# Substitutions in a minibinder against a DUF2507 domain-containing protein

A tryptophan on one of the target's helices was the landmark of this site, lying beside a stretch of leucines and valines with charged residues at the rim. The target was a DUF2507 domain-containing protein from Bacillaceae, and the binder was an 81-residue minibinder that met it with two helices.

Target sequence: MKQWGAVMSETNHQLKGYELIRNDVLQLVLGKEHDHLLYWVGKSLARKYKLEQIEELHTFFKQVYWGDLSLIKQKKNEWHYELSGEWMTKDDERSYQLEAGFLAETLETQFAVATAATYTKKGKAIRLTVHFDHKDSVAI

Starting design: SPTKKEIKKMLRELIARLKRFIKAFTSGKAQLKEILAALKKAGKPEFEEIIAILENLILIFQDLIVELKEFKKEAKERLAQ

In silico complex, binder last:
């Protein structure tokens, strides 16, 4: 707790607290399954908050401090989003599986099509790629 | 297209994965409660927003545990057919 208190007093406490939760606490409590479980958490959050329109995604991401989300390309089976934020430096080690799961579930619910999302780092931003499976599914 | 044998293998692997996720979220929920208790004991106003976030995260973990247990029950029922 000594180091925690010192860290909280040196910057905006709310932002530093959120960073500690996202970057350290979740890694600690979820362990080796961290990235897979964050994806499931993101999907659960999407079902809880139930955005009515995909246009609301940008505002929601800003409101919950996930960053500035923009849709940059739409292909038939693949949409590309860019996610940016001030914390996204070369040393950023945050897992964006939380955002990927939320985005995938939101679009899956909206379009009623099996949907998954992945991400990659692109410089100072995150590229989220959403994959739609319009047919070719055993579960159909 | 998968055979019946392949489908049962996929169901067994799914059930095993669901068990691991349930265990991880259950252990994680317990650890979040310990962190939350420590922050509340410190009693500092600057922790109020973090405390609220952690309380909501615990509820989300609980909802996920319930959902995963239901998926596991369904997978077990399909495997038994």
């Amino acid at each position: 707790m000594k180091q925690w208190g010192a860290v909280m007093s040196e910057t905006n406490h709310q932002l530093k607290g959120y960073e500690l939760i996202r970057n350290d606490v979740l890694q600690l409590v979820l362990g080796k399954e961290h990235d897979h479980l964050l994806y499931w958490v993101g999907k659960s959050l999407a079902r809880k908050y139930k955005l009515e329109q995909i246009e609301e995604l940008h505002t929601f991401f800003k409101q919950v401090y996930w960053g500035d989300l923009s849709l940059i390309k739409q292909k038939k089976n693949e949409w590309h989003y860019e996610l940016s934020g001030e914390w996204m430096t070369k040393d950023d080690e945050r897992s964006y599986q939380l955002e990927a799961g939320f985005l995938a579930e939101t679009l899956e619910t909206q379009f009623a099509v099996a949907t998954a999302a992945t991400y990659t780092k692109k410089g100072k931003a995150i590229r989220l790629t959403v994959h739609f499976d319009h047919k070719d599914s055993v579960a159909i | 297209s998968p055979t019946k044998k392949e489908i049962k293998k996929m169901l067994r692997e799914l059930i095993a994965r669901l068990k691991r996720f349930i265990k991880a979220f259950t252990s994680g929920k317990a650890q979040l409660k310990e962190i939350l208790a420590a922050l509340k004991k410190a009693g500092k106003p600057e922790f109020e927003e973090i405390i609220a976030i952690l309380e909501n995260l615990i509820l989300i973990f609980q909802d996920l545990i319930v959902e995963l247990k239901e998926f596991k029950k369904e997978a077990k029922e399909r495997l038994a057919q």

Each round made one substitution in the running best, which at first was the starting design. The structures and binding effects given here, however plausible, were computed and not measured.

## Round 1: I60H

Binder I60, on helix 2, had no consistent contact with the target. What I60H did to predicted binding was weaken it. The variant could not be placed reliably on the target. A polar imidazole may have been a poor neighbour for target V41 and L45 nearby.

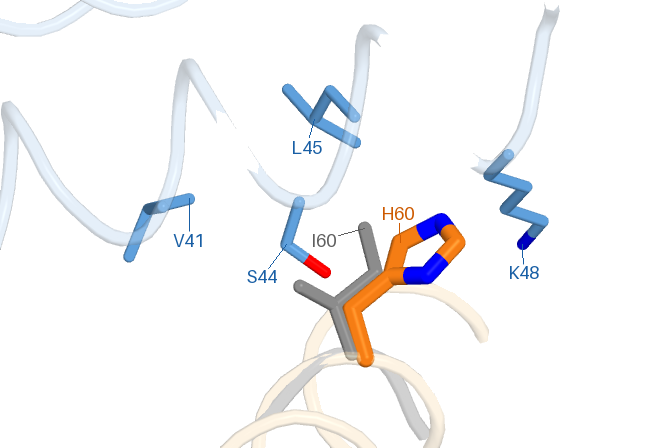
I60H overlaid on the earlier pose, with the old side chain gray, the new one orange and target V41, S44, L45 and K48 blue. Here and below, any dashes link polar atoms that lie close in one sampled model; some don't hold up in repeat predictions, and the text doesn't count them.

## Round 2: Q31M

Binder Q31, on helix 1, rested against target V29. Upon Q31M, the complex was predicted to form about as readily, and Q31 stayed. The methionine reached target L28 as well as V29, while binder E49 lost its hydrogen bond to target Q14. The gain and the loss may have cancelled.

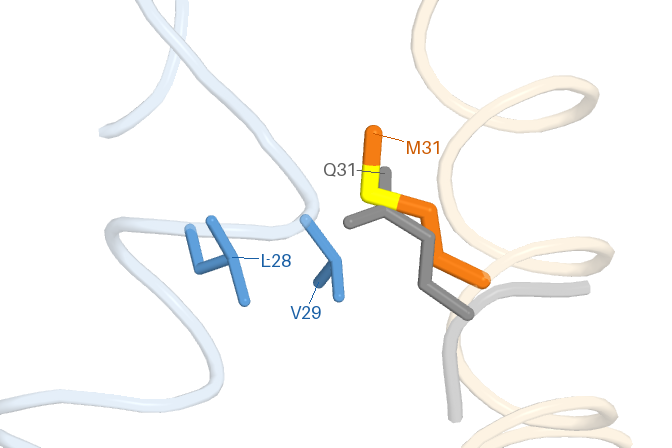
Q31M beside target L28 and V29.

## Round 3: I60E

This substitution put an acid in place of binder I60, which lacked a regular target partner. The likely effect of I60E was weaker computed binding. No dependable model of the complex emerged. As with histidine, the cost may have come from bringing a polar group close to nonpolar target side chains.

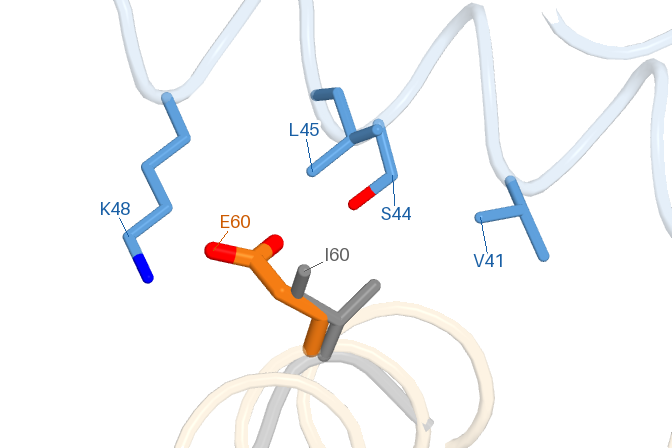
I60E overlaid on the earlier pose, near target V41, S44, L45 and K48.

## Round 4: E67W

Binder E67, on helix 2, formed a salt bridge with target R47. E67W was expected to weaken binding. The variant's position on the target was uncertain, but a neutral indole cannot form a salt bridge, and its bulk may have been awkward beside target W40.

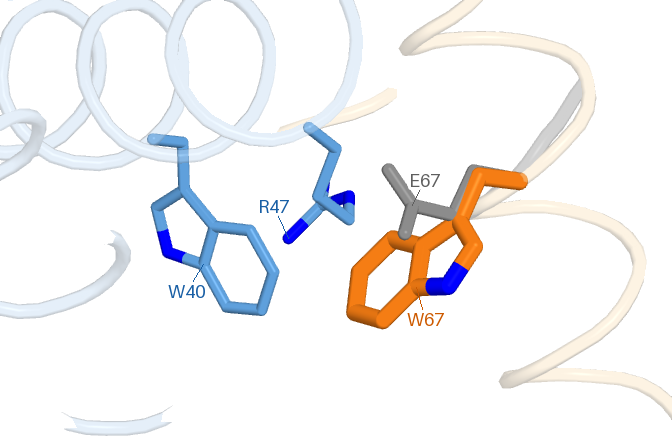
E67W overlaid on the earlier pose, with target W40 and R47.

## Round 5: G28F

G28F added a ring to helix 1 of the binder, where the glycine only grazed target V29. Relative to the running best, predicted affinity was lowered. The complex was too uncertain to show new contacts. Glycine may have let the helix approach the target more closely than phenylalanine could.

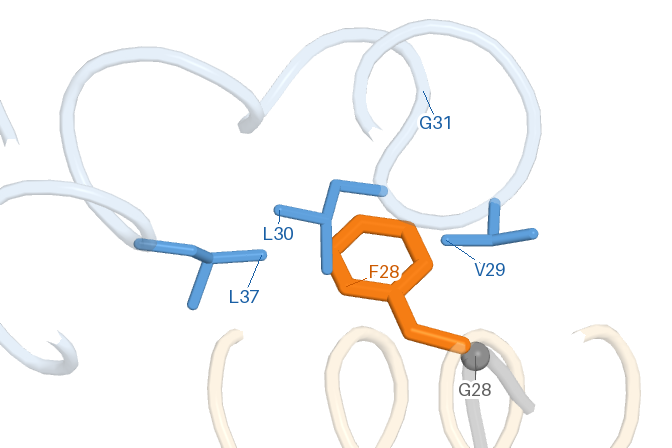
G28F overlaid on the earlier pose, facing target V29, L30, G31 and L37.

## Round 6: L68Y

Binder L68, on helix 2, lay against target W40. L68Y likely made a looser binder than the running best, according to the prediction. No trustworthy arrangement was found. The rigid ring and its hydroxyl may have fitted beside the tryptophan less well than leucine did.

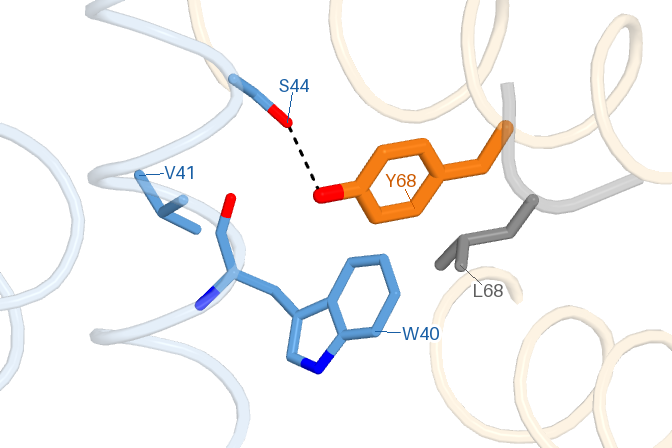
L68Y with target W40, V41 and S44.

## Round 7: L68M

The same binder leucine, in contact with target W40, next became methionine. What L68M did to modelled binding was weaken it. The placement was again doubtful. Since methionine is also nonpolar, the result suggested that shape or flexibility mattered here as well as hydrophobicity.

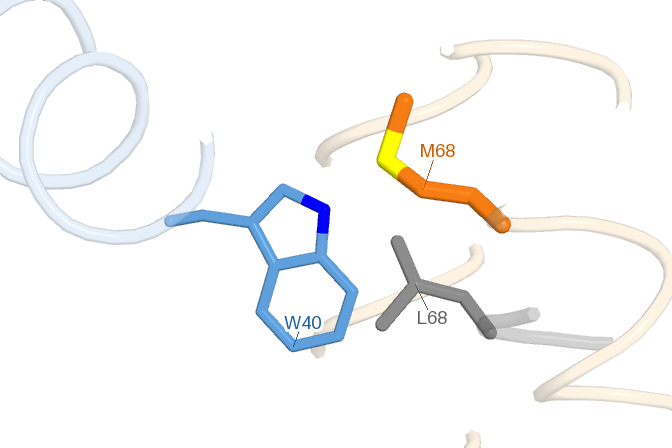
L68M next to target W40.

## Round 8: L32S

Binder L32, on helix 1, leaned on target V29. Upon L32S, the modelled complex formed about as readily, and the substitution was not kept. The serine only brushed V29, and the hydrogen bond from binder E49 to target Q14 disappeared. Neither interaction appeared to contribute much.

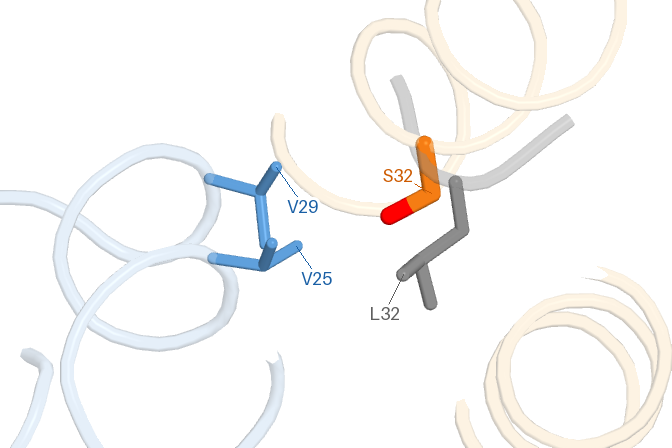
L32S near target V25 and V29.

## Round 9: F25R

Binder F25, on helix 1, nestled among target L30, L37 and V41. The likely effect of F25R was that predicted binding got weaker. The variant had no well-defined place on the target. Arginine would have carried a charge into a hydrocarbon patch, probably giving up water with no partner to compensate.

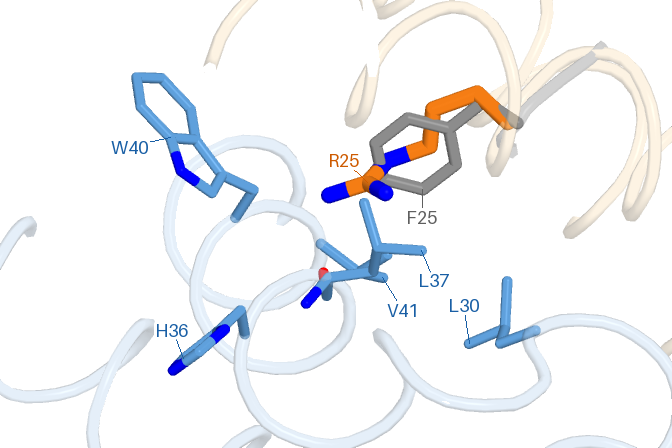
F25R overlaid on the earlier pose, among target L30, H36, L37, W40 and V41.

## Round 10: E49F

Binder E49, on helix 2, lay against target Q14 and hydrogen-bonded to it. E49F was expected to improve binding greatly, and the variant became the running best. The phenylalanine stayed against Q14 without the hydrogen bond, and binder F21 gained a contact with target E33.

An aromatic ring may have suited the neighbourhood of target Y18 and Y65 better than a carboxylate, which is costly to take out of water. The contacts alone did not explain so large a gain.

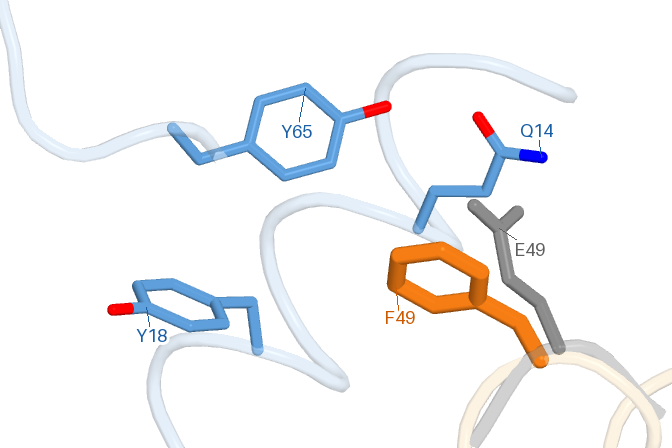
E49F with target Q14, Y18 and Y65.

## Round 11: F25L

In the design carrying E49F, binder F25 touched target L30, L37, W40 and V41. With F25L, computed affinity was lowered relative to the running best. The leucine reached only L37. Binder L54 also lost touch with target I21, and binder L64 with target S44. Leucine was apparently too small to span the patch that the ring had covered.

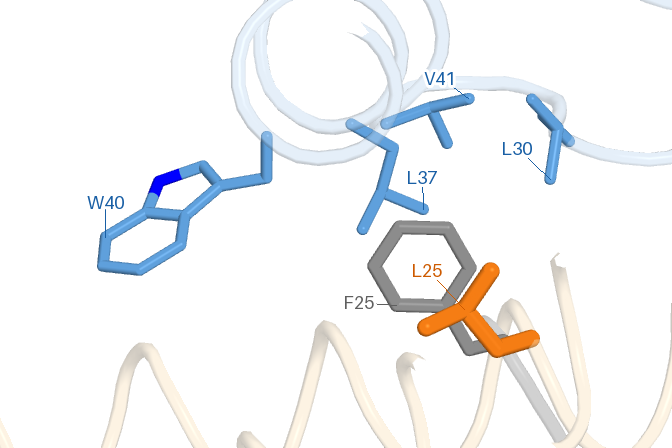
F25L among target L30, L37, W40 and V41.

## Round 12: G28F

G28F was tried again, now alongside E49F, with binder G28 still just skimming target V29. In the prediction, it made a far looser binder than the running best. No credible placement resulted, which suggested that the change on helix 2 had not relieved crowding on helix 1.

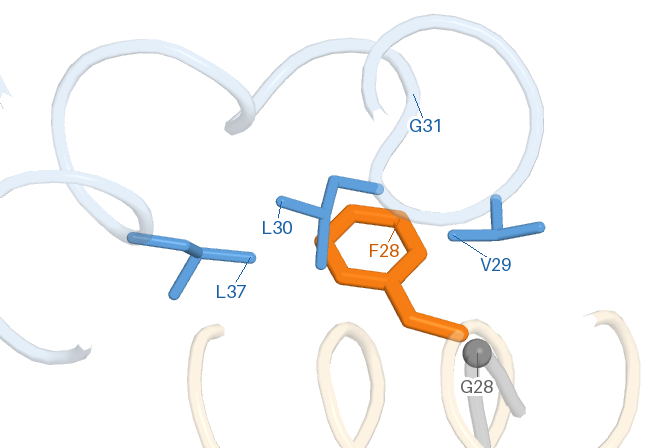
G28F overlaid on the earlier pose, beside target V29, L30, G31 and L37.

## Round 13: G28I

Isoleucine then replaced the same binder glycine at the edge of target V29. What G28I did to predicted binding was weaken it sharply. The bound arrangement was unresolved. An aromatic and a branched side chain had both fared badly here, pointing to a lack of room, although small replacements went untested.

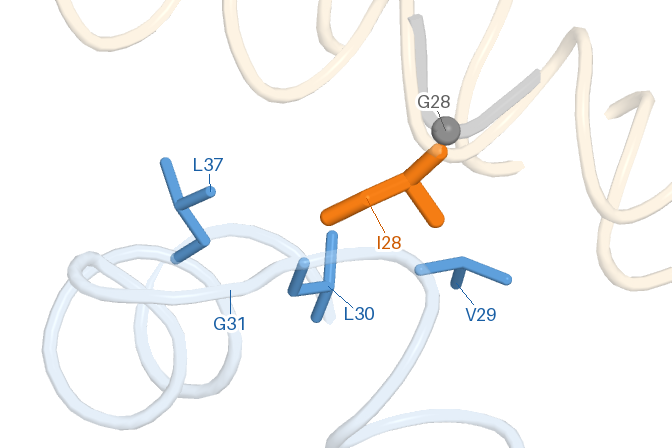
G28I overlaid on the earlier pose, facing target V29, L30, G31 and L37.

## Round 14: L68V

Binder L68 still rested on target W40. Upon L68V, the complex was predicted to form far less readily. The valine kept a contact with W40, but binder L54 parted from target I21. Valine is shorter and less favourable in helices, so it may have shifted how helix 2 sat, though the contacts only partly accounted for the drop.

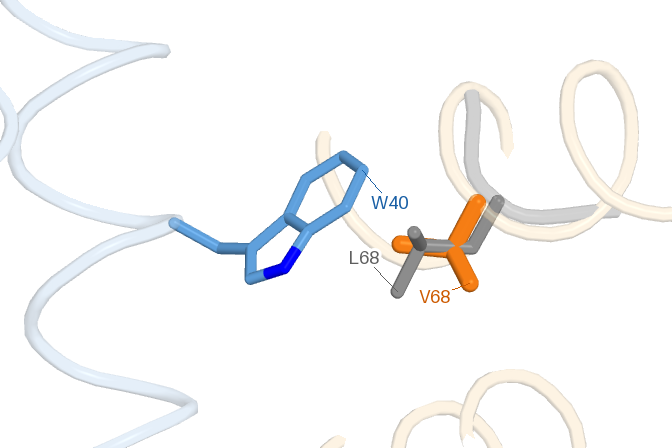
L68V beside target W40.

## Round 15: N56L

Binder N56, on helix 2, made no lasting contact with the target. The likely effect of N56L was stronger predicted binding, and it was carried forward with E49F. The leucine met target L45, K48 and Y49, while binder I60 gained a contact with target S44 and binder F61 with target V41.

The nonpolar side chain probably covered surface that the amide had left unused, including the hydrocarbon stem of the lysine, and helped seat the rest of the helix.

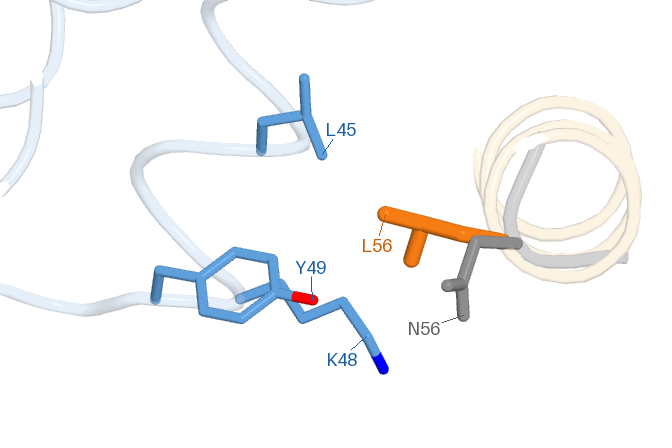
N56L with target L45, K48 and Y49.

## Round 16: L68F

Phenylalanine took the place of binder L68 against target W40. L68F was expected to leave binding about as it was, so the leucine stayed. The new ring touched W40, but binder F21 and F25 no longer did, which suggested an even trade. Tyrosine's poorer showing may have reflected its hydroxyl, although it was tried in a different background.

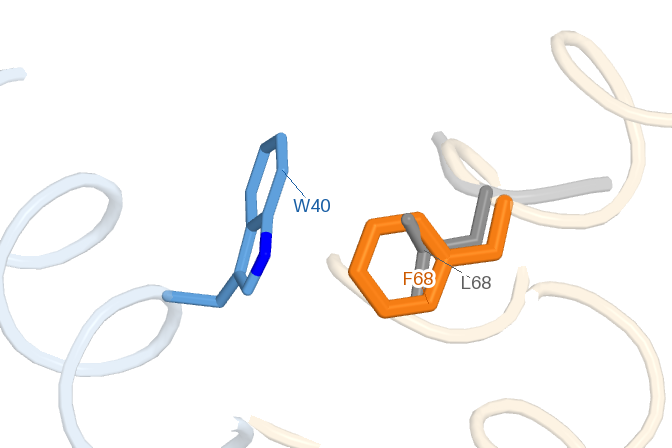
L68F next to target W40.

## Round 17: I50E

I50E put a charge on helix 2, where the binder's isoleucine lay over target G17 and I21. Relative to the running best, predicted affinity was neither clearly raised nor lowered, and I50 was retained. The glutamate kept those contacts and hydrogen-bonded to target H13. Binder E46 gained a backbone hydrogen bond to H13, while binder L56 lost contact with target Y49. The new bonds may only have repaid that loss and the cost of partly burying a charge.

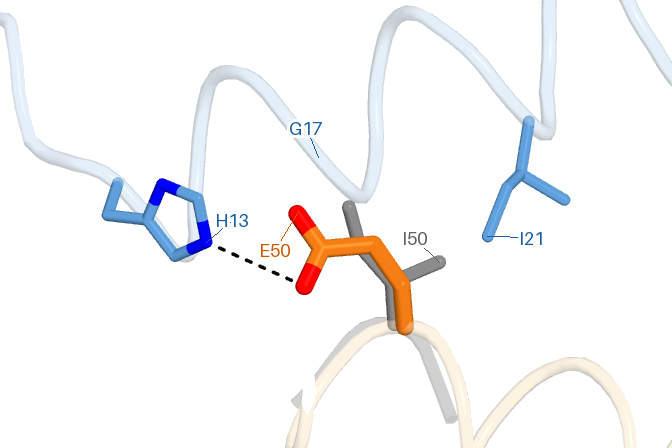
I50E with target H13, G17 and I21.

## Round 18: F61L

Binder F61, on helix 2, pressed against target L30 and V41. F61L was predicted to make a much looser binder than the running best. The variant could not be positioned with any certainty. As at binder position 25, leucine probably left empty some space that the ring had filled.

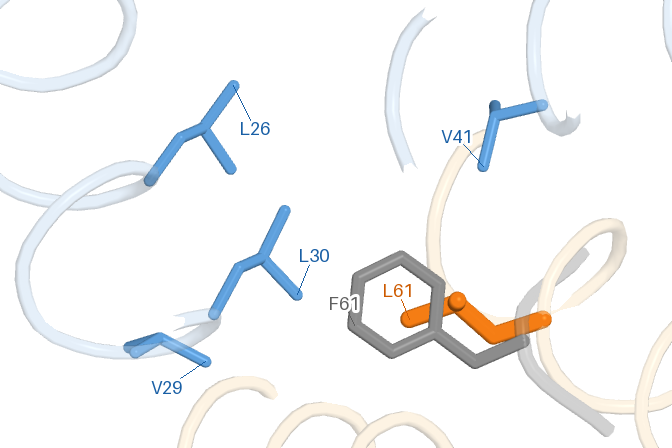
F61L among target L26, V29, L30 and V41.

## Round 19: L64A

Binder L64, on helix 2, sat against target W40, V41 and S44. What L64A did to computed binding was weaken it severely. The alanine scarcely reached W40. Binder F21, L54 and L56 also lost their contacts with target W40, I21 and L45, respectively. Shortening this central side chain probably left a cavity and loosened the fit of both helices.

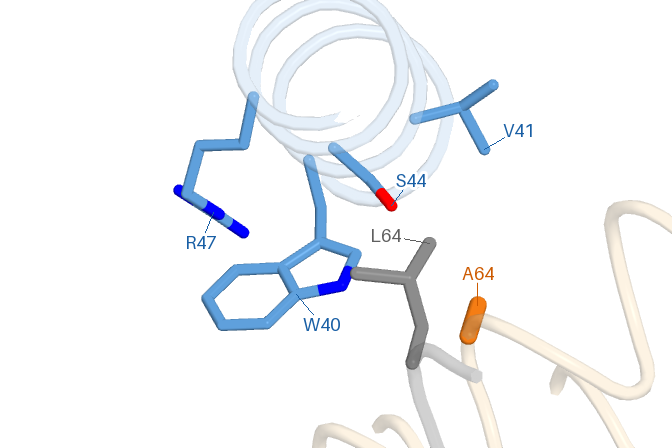
L64A with target W40, V41, S44 and R47.

## The final design: E49F+N56L

The best design overall carried E49F+N56L and was predicted to bind far better than the start, with a confidently modelled interface. In that model, binder F49 touched target Y65 as well as Q14, and binder I60 lay against target V41, S44 and L45.

Final sequence: SPTKKEIKKMLRELIARLKRFIKAFTSGKAQLKEILAALKKAGKPEFEFIIAILELLILIFQDLIVELKEFKKEAKERLAQ

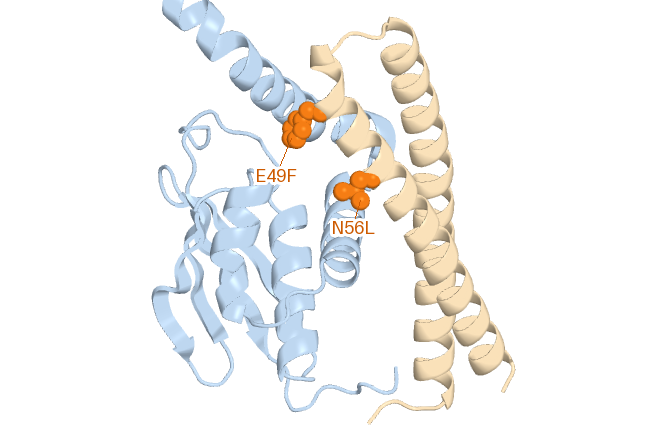
The whole final complex, with the target pale blue, the binder pale orange and the E49F+N56L side chains as orange spheres.

## What this target wanted from a binder

The predictions favoured a well-filled nonpolar face over target L30, L37, W40 and V41. On the binder, this meant phenylalanine at positions 25 and 61, leucine at 64, and leucine or phenylalanine at 68. Binder F21 and F71 also flanked target W40, but were never varied. Further along helix 2, the predictions preferred an aromatic ring at 49 near target Q14 and Y65, leucine at 56 against target L45, K48 and Y49, and isoleucine over polar residues at 60.

At the rim, the models favoured keeping binder E67 paired with target R47. Binder R20 formed a similar salt bridge with target E33, though its worth was untested. Binder positions 31, 32 and 50 each tolerated the one replacement tried, without clear gain.

The changes to avoid in the binder, by these predictions, were bulk at G28, charged or polar groups at 25 and 60, smaller side chains at 25, 61 and 64, and tyrosine, methionine or valine at 68. Hydrophobicity alone was not enough, as each side chain also seemed to need the size and shape of the space it faced.